# Designing an antibody Fv against ribose 5-phosphate isomerase B

Target, ribose 5-phosphate isomerase B: MIAVASDHGGFDLKQEVMAFLEEKGYEYKDFGCYDKKSVDYPDYARTVADKVLSKEAEFGILICGTGIGISIAANRIPGIRAALCSECFSAQATREHNNANILALGGRTVGPEVAKKIVETFLETPFSQDERHQRRIDGIEGKASGQQ

Starting Fv, numbered sequentially along each chain: VH: DVQLQESGPSLVKPSQTLSLTCSVTGDSITNGAWSWIRKFPGNRLEYMGYVYYNGGTYYNPSLKSRISITRDTSKNQYYLDLNSVTTEDTATYYCANGDLEYWGQGTLVTVSA VL: DIVLTQSPATLSVTPGNSVSLSCRASQSVSIALHWYQQKSHESPRLLIKYADELASGIPSRFRGRGRGTRFRLSINSVETEDFGMYFCQQDLLRPYTFGGGTKLEIK

Predicted structure:
Amino acid sequence: MIAVASDHGGFDLKQEVMAFLEEKGYEYKDFGCYDKKSVDYPDYARTVADKVLSKEAEFGILICGTGIGISIAANRIPGIRAALCSECFSAQATREHNNANILALGGRTVGPEVAKKIVETFLETPFSQDERHQRRIDGIEGKASGQQ
Amino acid sequence: DVQLQESGPSLVKPSQTLSLTCSVTGDSITNGAWSWIRKFPGNRLEYMGYVYYNGGTYYNPSLKSRISITRDTSKNQYYLDLNSVTTEDTATYYCANGDLEYWGQGTLVTVSA
Amino acid sequence: DIVLTQSPATLSVTPGNSVSLSCRASQSVSIALHWYQQKSHESPRLLIKYADELASGIPSRFRGRGRGTRFRLSINSVETEDFGMYFCQQDLLRPYTFGGGTKLEIK
Repeated sequence: MIAVASDHGGFDLKQEVMAFLEEKGYEYKDFGCYDKKSVDYPDYARTVADKVLSKEAEFGILICGTGIGISIAANRIPGIRAALCSECFSAQATREHNNANILALGGRTVGPEVAKKIVETFLETPFSQDERHQRRIDGIEGKASGQQ
Repeated sequence: DVQLQESGPSLVKPSQTLSLTCSVTGDSITNGAWSWIRKFPGNRLEYMGYVYYNGGTYYNPSLKSRISITRDTSKNQYYLDLNSVTTEDTATYYCANGDLEYWGQGTLVTVSA
Repeated sequence: DIVLTQSPATLSVTPGNSVSLSCRASQSVSIALHWYQQKSHESPRLLIKYADELASGIPSRFRGRGRGTRFRLSINSVETEDFGMYFCQQDLLRPYTFGGGTKLEIK
């Protein structure tokens, strides 16, 4: 399952992304926003992060105006590797090298057709399983040394 | 085939620490998230907190600094410590996985002088 | 905290009849509302996740619906094993909370 959320600035792009996910047969859940009362984008980042960390969601997709704020919020949560992508090369590279588990998008900075290609690339690109990349990921997570 | 089982004392005196163990089989506690929930007399349920696969925790603010959830990955167990208990902490305590699909049998803990 | 209000507190039904249970949230919980059954001396059992998805092994006579602040659990043709407590639970915003429960009992 793919966990999807946005703030108001990402709302329109989120609709386009969800239509694409439906068309391609991906299982997804929309965690908002569609009720703007009492909710800030860090709450949406937290909600999607919790689903990814519990392994209920395989991946998350977070959208705000530029994608920057929601990606910063998500990356403050240990175990989350959120990648802000504006083109497919970054989407492919972050999956292959960084094993990113959340994709961040900017609803005001990325058009719908480009966003759909970024999403498809992110979801369909496996992690390389390369030990060099795993070692660097372990360093990001703070567990590289001392483990045998 | 995930199974969870709570163990620990059934009686705790006020001001002491309530300590429980959850033993997990059929899955590794380094996968997903693992929770503690309690049910008070009168059928009120409270989500106490959880530990993520990477060791991070979340605690219900209602328990303030009284709660601690820890784990031992080599034993595939995780633990609840609740400090400074009162009679109001009398409840049935459950361990469960993060999305609450699998629950332990529950253990009644009575706090009484 | 998000308060989940379940109604009615007790619902009496003759087996074979259908019932509907209500859960109302104090603010939107999106689709992050789940339903549990608990019988005497048993652990809670997940029935419905994400408002309308039937959990594994749950009979199709159970159906959930709703989004936002208003949710319902329906049981078509209640069977004798369906009597017990029913709880809704939200996991959109921390702290995660449960409703006060509805007791389903034989009429």

All structures and binding outcomes here are computed from models of the binder on its target, not measured.

## Step 1: light Y50R/L92N

Light Y50R/L92N ranks far worse than the starting design, which remains the reference. In the reference, light Y50 in CDR-L2 lies against target K29, F31, K51 and E56 and hydrogen-bonds to E56. Light L92 in CDR-L3 meets target T47 through packing and a backbone hydrogen bond. The variant cannot be placed reliably. Arginine may be unwelcome beside the target lysines, but either change could be responsible.

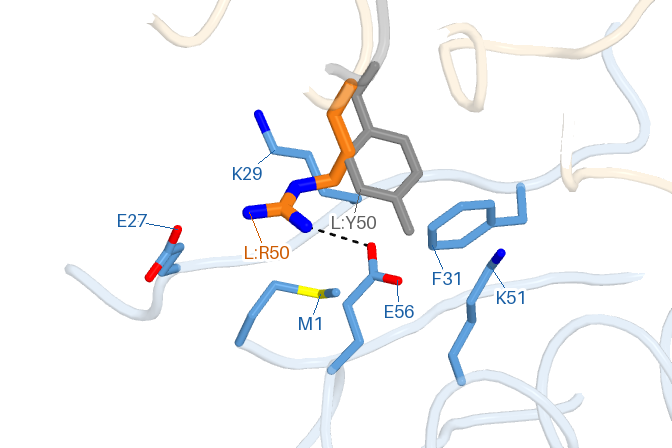
Light Y50R near target K29, F31, K51 and E56, with the old side chain gray, the new one orange and target residues blue. Throughout, dashed lines are the polar contacts of just the one model drawn; the discussion ignores those that don't recur across predictions.

## Step 2: light S30D

With light S30D, predicted binding is much weaker. The CDR-L1 serine rests against target F31 and Y34 and hydrogen-bonds to Y34 and the D30 backbone. Aspartate yields no dependable pose, plausibly because it brings a negative charge against aromatic rings and cannot donate hydrogen bonds as serine does.

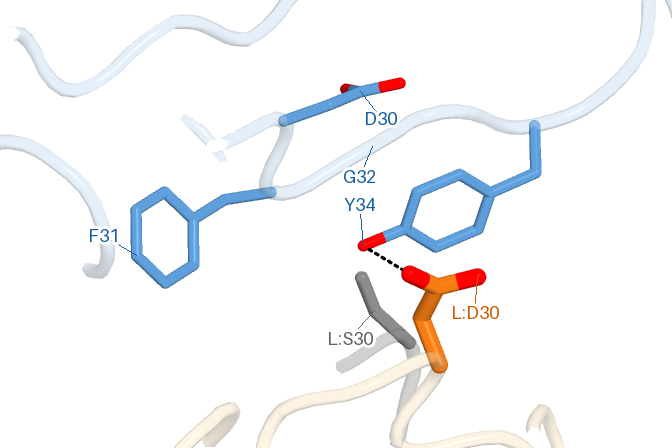
Light S30D beside target D30, F31 and Y34.

## Step 3: light L93F

Light L93F scores above the reference and replaces it. Leucine at this CDR-L3 position contacts only target D43, whereas phenylalanine also reaches Y44. Elsewhere, heavy Y52 gains packing against target D50, and light S30 loses its hydrogen bond to target Y34. The broader ring probably covers this helical surface better.

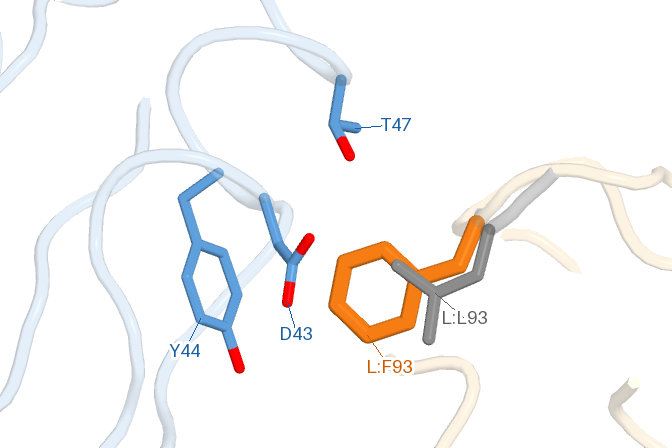
Light L93F with target D43, Y44 and T47.

## Step 4: light S30D/L92A

Light S30D/L92A comes out far behind in the prediction. In the reference, light S30 and L92 both lean on target F31, and the serine hydrogen-bonds to its backbone. The variant's placement is uncertain. Since S30D alone already ranks far worse, this step says little about the alanine.

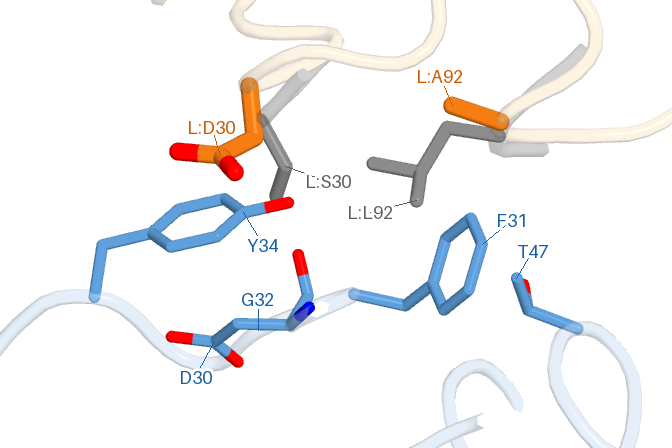
Light S30D/L92A around target F31, Y34 and T47.

## Step 5: light R94N

Light R94N ranks about level with the reference and is not kept. The CDR-L3 arginine forms a salt bridge with target D50 but sits near the like charge of target R46. Asparagine hydrogen-bonds to D50 instead, and light A32 loses contact with target F31. Relief from repulsion may offset the lost salt bridge.

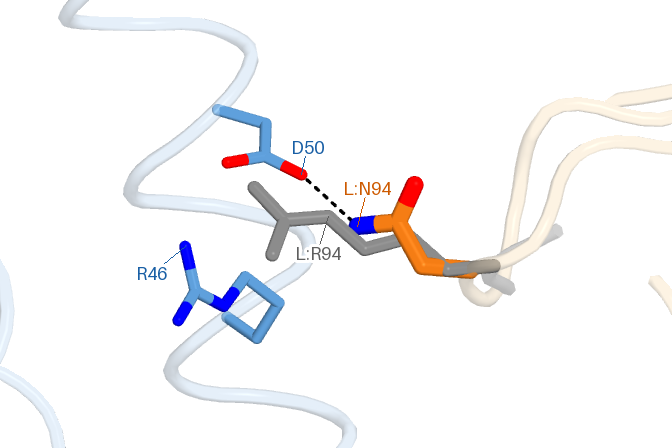
Light R94N next to target R46 and D50.

## Step 6: heavy G56L/D99A

Heavy G56L/D99A is expected to be a stronger binder and becomes the reference. Heavy G56 in CDR-H2 has no consistent contact, while leucine reaches target P78. In CDR-H3, alanine removes a negative charge close to target E56 and only grazes that residue. Heavy Y52 also settles against target S54. Added nonpolar contact and reduced repulsion are both plausible causes, and their shares cannot be separated.

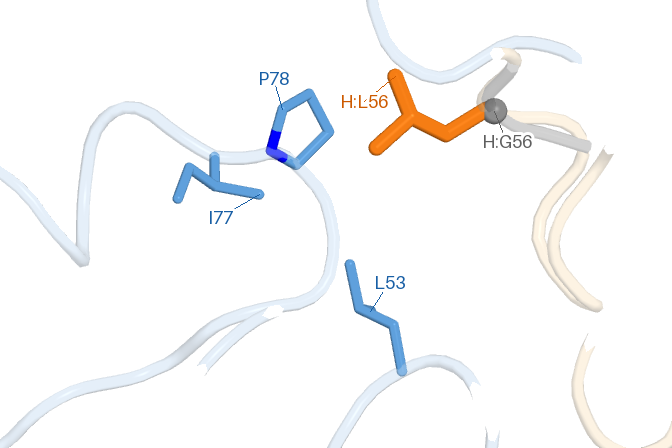
Heavy G56L near target L53, I77 and P78.

## Step 7: heavy G32P, light Y50F

Heavy G32P with light Y50F scores far below the reference. Phenylalanine stays against target K29 and F31 but lacks the tyrosine's hydrogen bonds to K51 and E56. Proline in CDR-H1, like glycine, only brushes target L53 and S54. However, heavy A33 and Y52 lose packing on target S54, and Y52 also loses it on D50. The missing hydroxyl, a stiffer loop or both may be at fault.

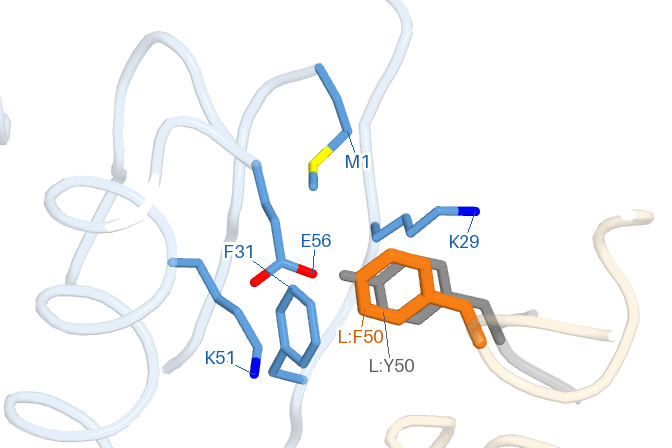
Light Y50F among target K29, F31, K51 and E56.

## Step 8: light I31T/Y50S

Predicted binding is far weaker for light I31T/Y50S. Light I31 in CDR-L1 and light Y50 both rest on target K29 in the reference, and the variant has no trustworthy pose. Smaller, polar side chains probably leave the lysine's hydrocarbon stem and nearby target F31 poorly covered, though neither change is isolated.

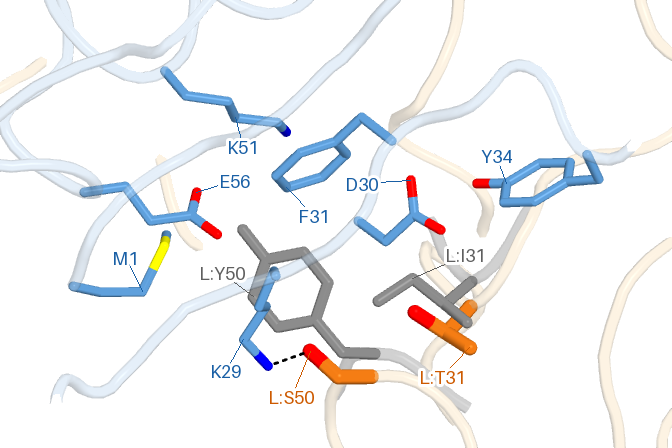
Light I31T/Y50S near target K29, F31 and Y34.

## Step 9: light F93Y

Light F93Y ranks much worse. Tyrosine retains contact with target D43 but not Y44. Light A32 and L92 come away from target F31, with L92 now lying against T47, and heavy Y52 loses packing on target D50. The added hydroxyl appears to fit poorly, perhaps displacing the ring and its neighbors.

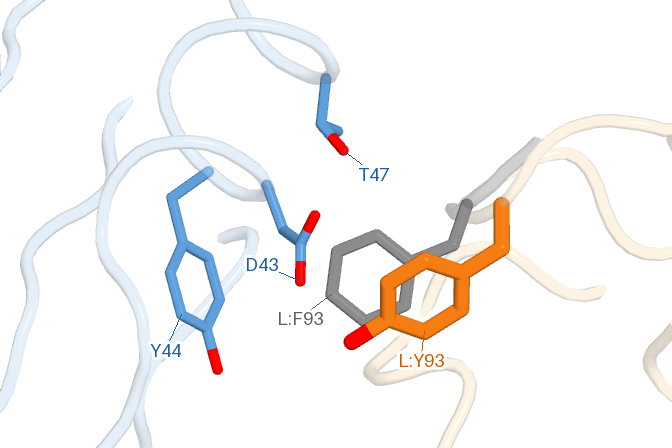
Light F93Y with target D43, Y44 and T47.

## Step 10: light S30D/I31R

Light S30D/I31R is expected to be a far weaker binder. The reference residues contact target F31 and Y34 (serine) and K29 (isoleucine), but the variant cannot be positioned with confidence. Arginine might repel K29, although S30D could account for the result by itself.

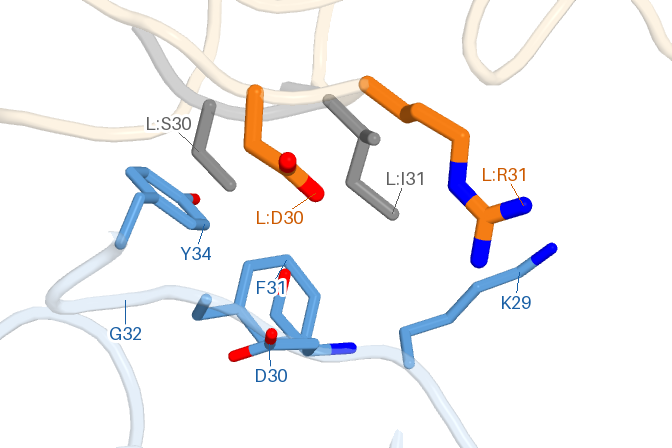
Light S30D/I31R beside target K29, F31 and Y34.

## Step 11: heavy G32L, light D91E

Heavy G32L with light D91E falls well behind in the prediction. Glutamate preserves the CDR-L3 aspartate's salt bridge with target K51 and remains near the like charge of E56. Leucine only skims target S54, where glycine also skims L53 and K55, and heavy Y52 loses contact with S54. These small shifts do not explain so large a drop.

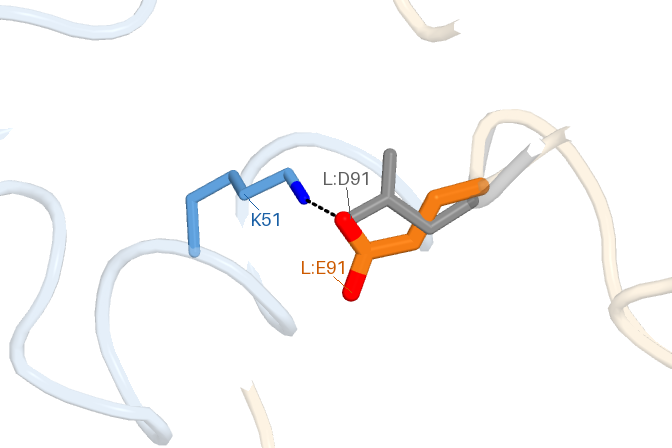
Light D91E facing target K51.

## Step 12: light Y50W

Light Y50W leaves predicted binding essentially unchanged, so the reference keeps tyrosine. Tryptophan covers target K29, F31 and K51 without the hydrogen bonds to K51 and E56. Light K49 gains a salt bridge with target E56, and light D91 a backbone hydrogen bond with target K51. The hydroxyl thus seems dispensable when a larger ring and neighboring residues compensate.

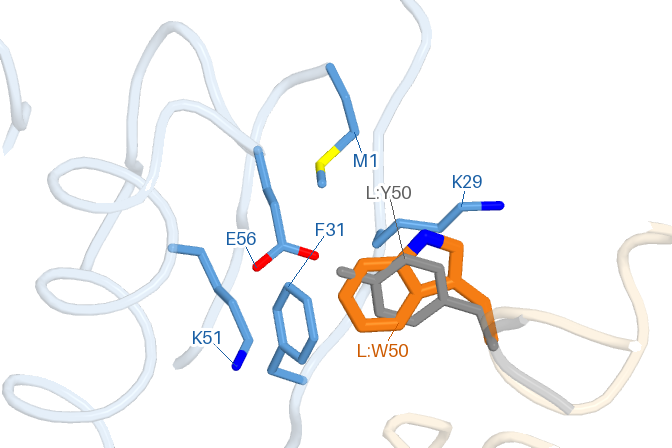
Light Y50W among target K29, F31, K51 and E56.

## Step 13: heavy Y50R, light I31V

Heavy Y50R with light I31V ranks better and is carried forward as the reference. Valine keeps the contact with target K29 and adds a backbone hydrogen bond with Y34, while light Y50 gains packing on target M1 and K51. Heavy position 50, in CDR-H2, stays marginal: tyrosine grazes target D50 and arginine grazes S54. Heavy Y52 loses packing on target D50. The smaller valine may let the light chain sit closer, but neither change can be credited alone.

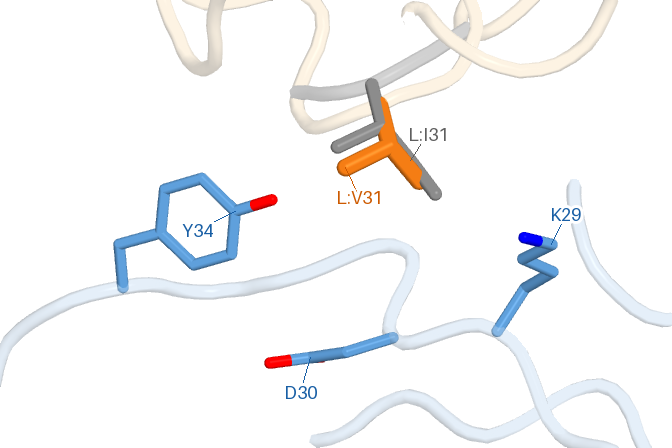
Light I31V near target K29, D30 and Y34.

## Step 14: heavy Y52V/Y53D

Heavy Y52V/Y53D scores below the reference. Both CDR-H2 tyrosines lie against target L53; heavy Y52 also contacts S54 and hydrogen-bonds to D50, and heavy Y53 contacts K55. Valine keeps only L53. Salt bridges form from the new aspartate to target K55 and from heavy R50 to target D50, while light Y50 loses packing on target K51 and its bond to E56. The new charge pairs apparently do not repay these losses.

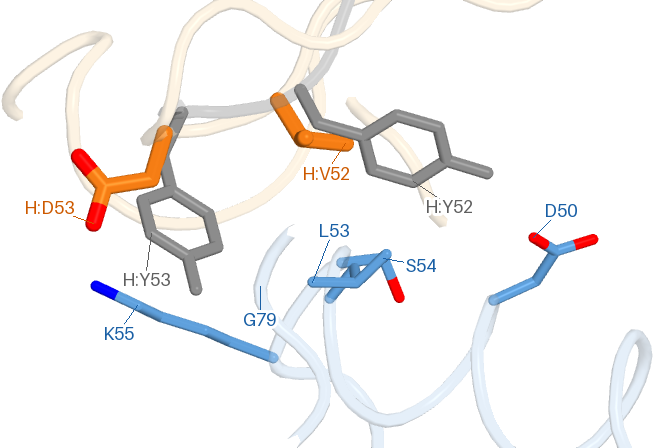
Heavy Y52V/Y53D along target D50, L53, S54 and K55.

## Step 15: heavy L56M, light Y50K

For heavy L56M with light Y50K, predicted binding is much weaker. Methionine maintains the contact with target P78. Lysine touches only target K29, giving up the tyrosine's contacts with M1, F31, K51 and E56. Replacing a ring with a positive charge among target lysines is the likelier cause, though it is not tested alone.

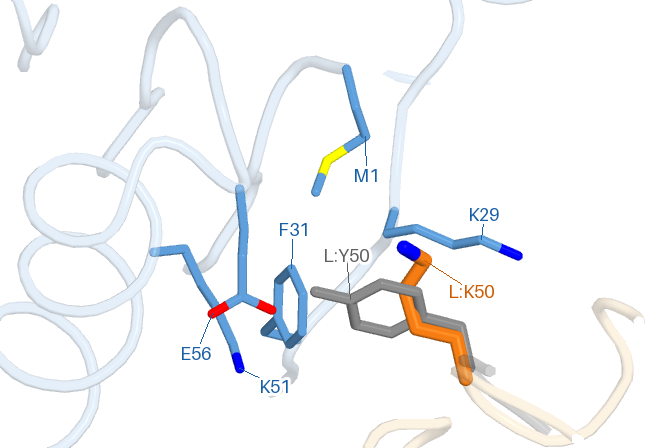
Light Y50K with target M1, K29, F31, K51 and E56.

## Step 16: light S30R

Light S30R ranks far below the reference. Arginine keeps the hydrogen bond to the target F31 backbone and the contact with Y34, and extends to Y44 and a hydrogen bond with T47. Heavy R50 also pairs with target D50. However, light position 30 and A32 no longer pack against target F31, light Y50 leaves target M1, and heavy N54 loses its bond to the target P78 backbone. Together with S30D, this suggests a site suited to a small, neutral residue.

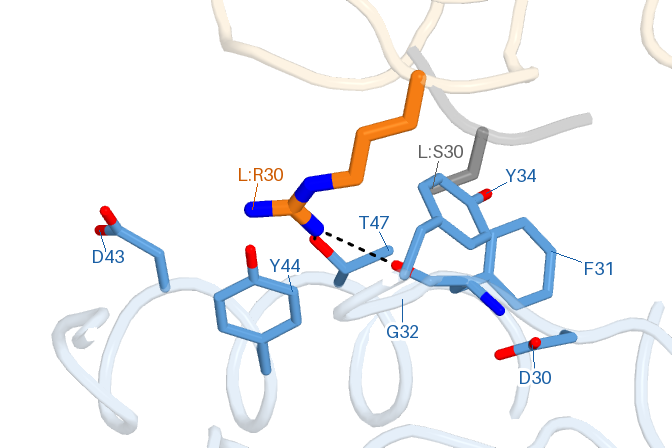
Light S30R near target F31, Y34, Y44 and T47.

## Step 17: heavy L56I

Heavy L56I scores about the same as the reference and is not adopted. Both side chains rest on target P78, which suggests that this contact tolerates either branching pattern.

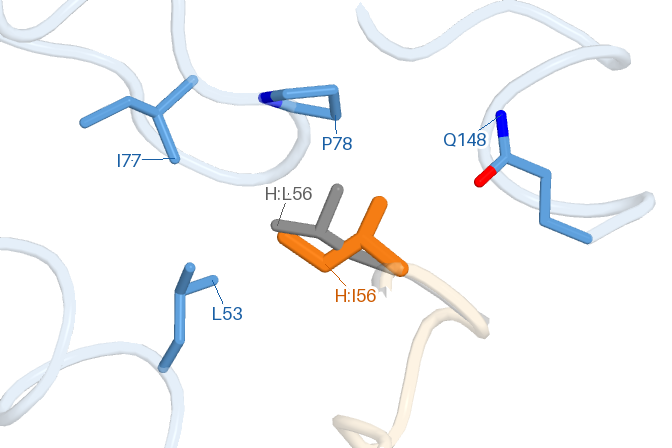
Heavy L56I beside target L53, I77 and P78.

## The resulting design and the target's preferences

The best design is the reference from step 13, carrying heavy Y50R/G56L/D99A and light I31V/L93F. It ranks far better than the start, and its interface is predicted with confidence.

Final sequence: VH: DVQLQESGPSLVKPSQTLSLTCSVTGDSITNGAWSWIRKFPGNRLEYMGRVYYNGLTYYNPSLKSRISITRDTSKNQYYLDLNSVTTEDTATYYCANGALEYWGQGTLVTVSA VL: DIVLTQSPATLSVTPGNSVSLSCRASQSVSVALHWYQQKSHESPRLLIKYADELASGIPSRFRGRGRGTRFRLSINSVETEDFGMYFCQQDLFRPYTFGGGTKLEIK

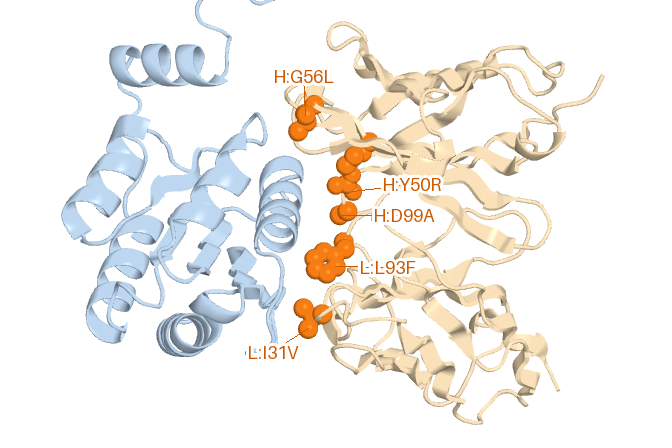
The final complex, with the target pale blue, the binder pale orange and side chains that differ from the start as orange spheres.

On the light chain, the predictions favor close packing around target K29, F31 and Y34: a small, neutral serine at 30, a compact nonpolar residue at 31, and tyrosine or tryptophan at 50. At light 93, phenylalanine spans target D43 and Y44 and outranks both leucine and tyrosine. Light D91 pairs with target K51, while light Y96 and either arginine or asparagine at light 94 engage target D50.

On the heavy chain, the favored arrangement has tyrosines at 52 and 53 over target L53, leucine or isoleucine at 56 against P78, and an uncharged residue at 99 near E56. The evidence for these, apart from the equivalence of leucine and isoleucine, comes from paired changes.

The predictions argue most clearly against aspartate or arginine at light 30 and tyrosine at light 93. Less directly, they disfavor small or positive side chains at light 50, replacing heavy G32, and trading aromatic packing for salt bridges.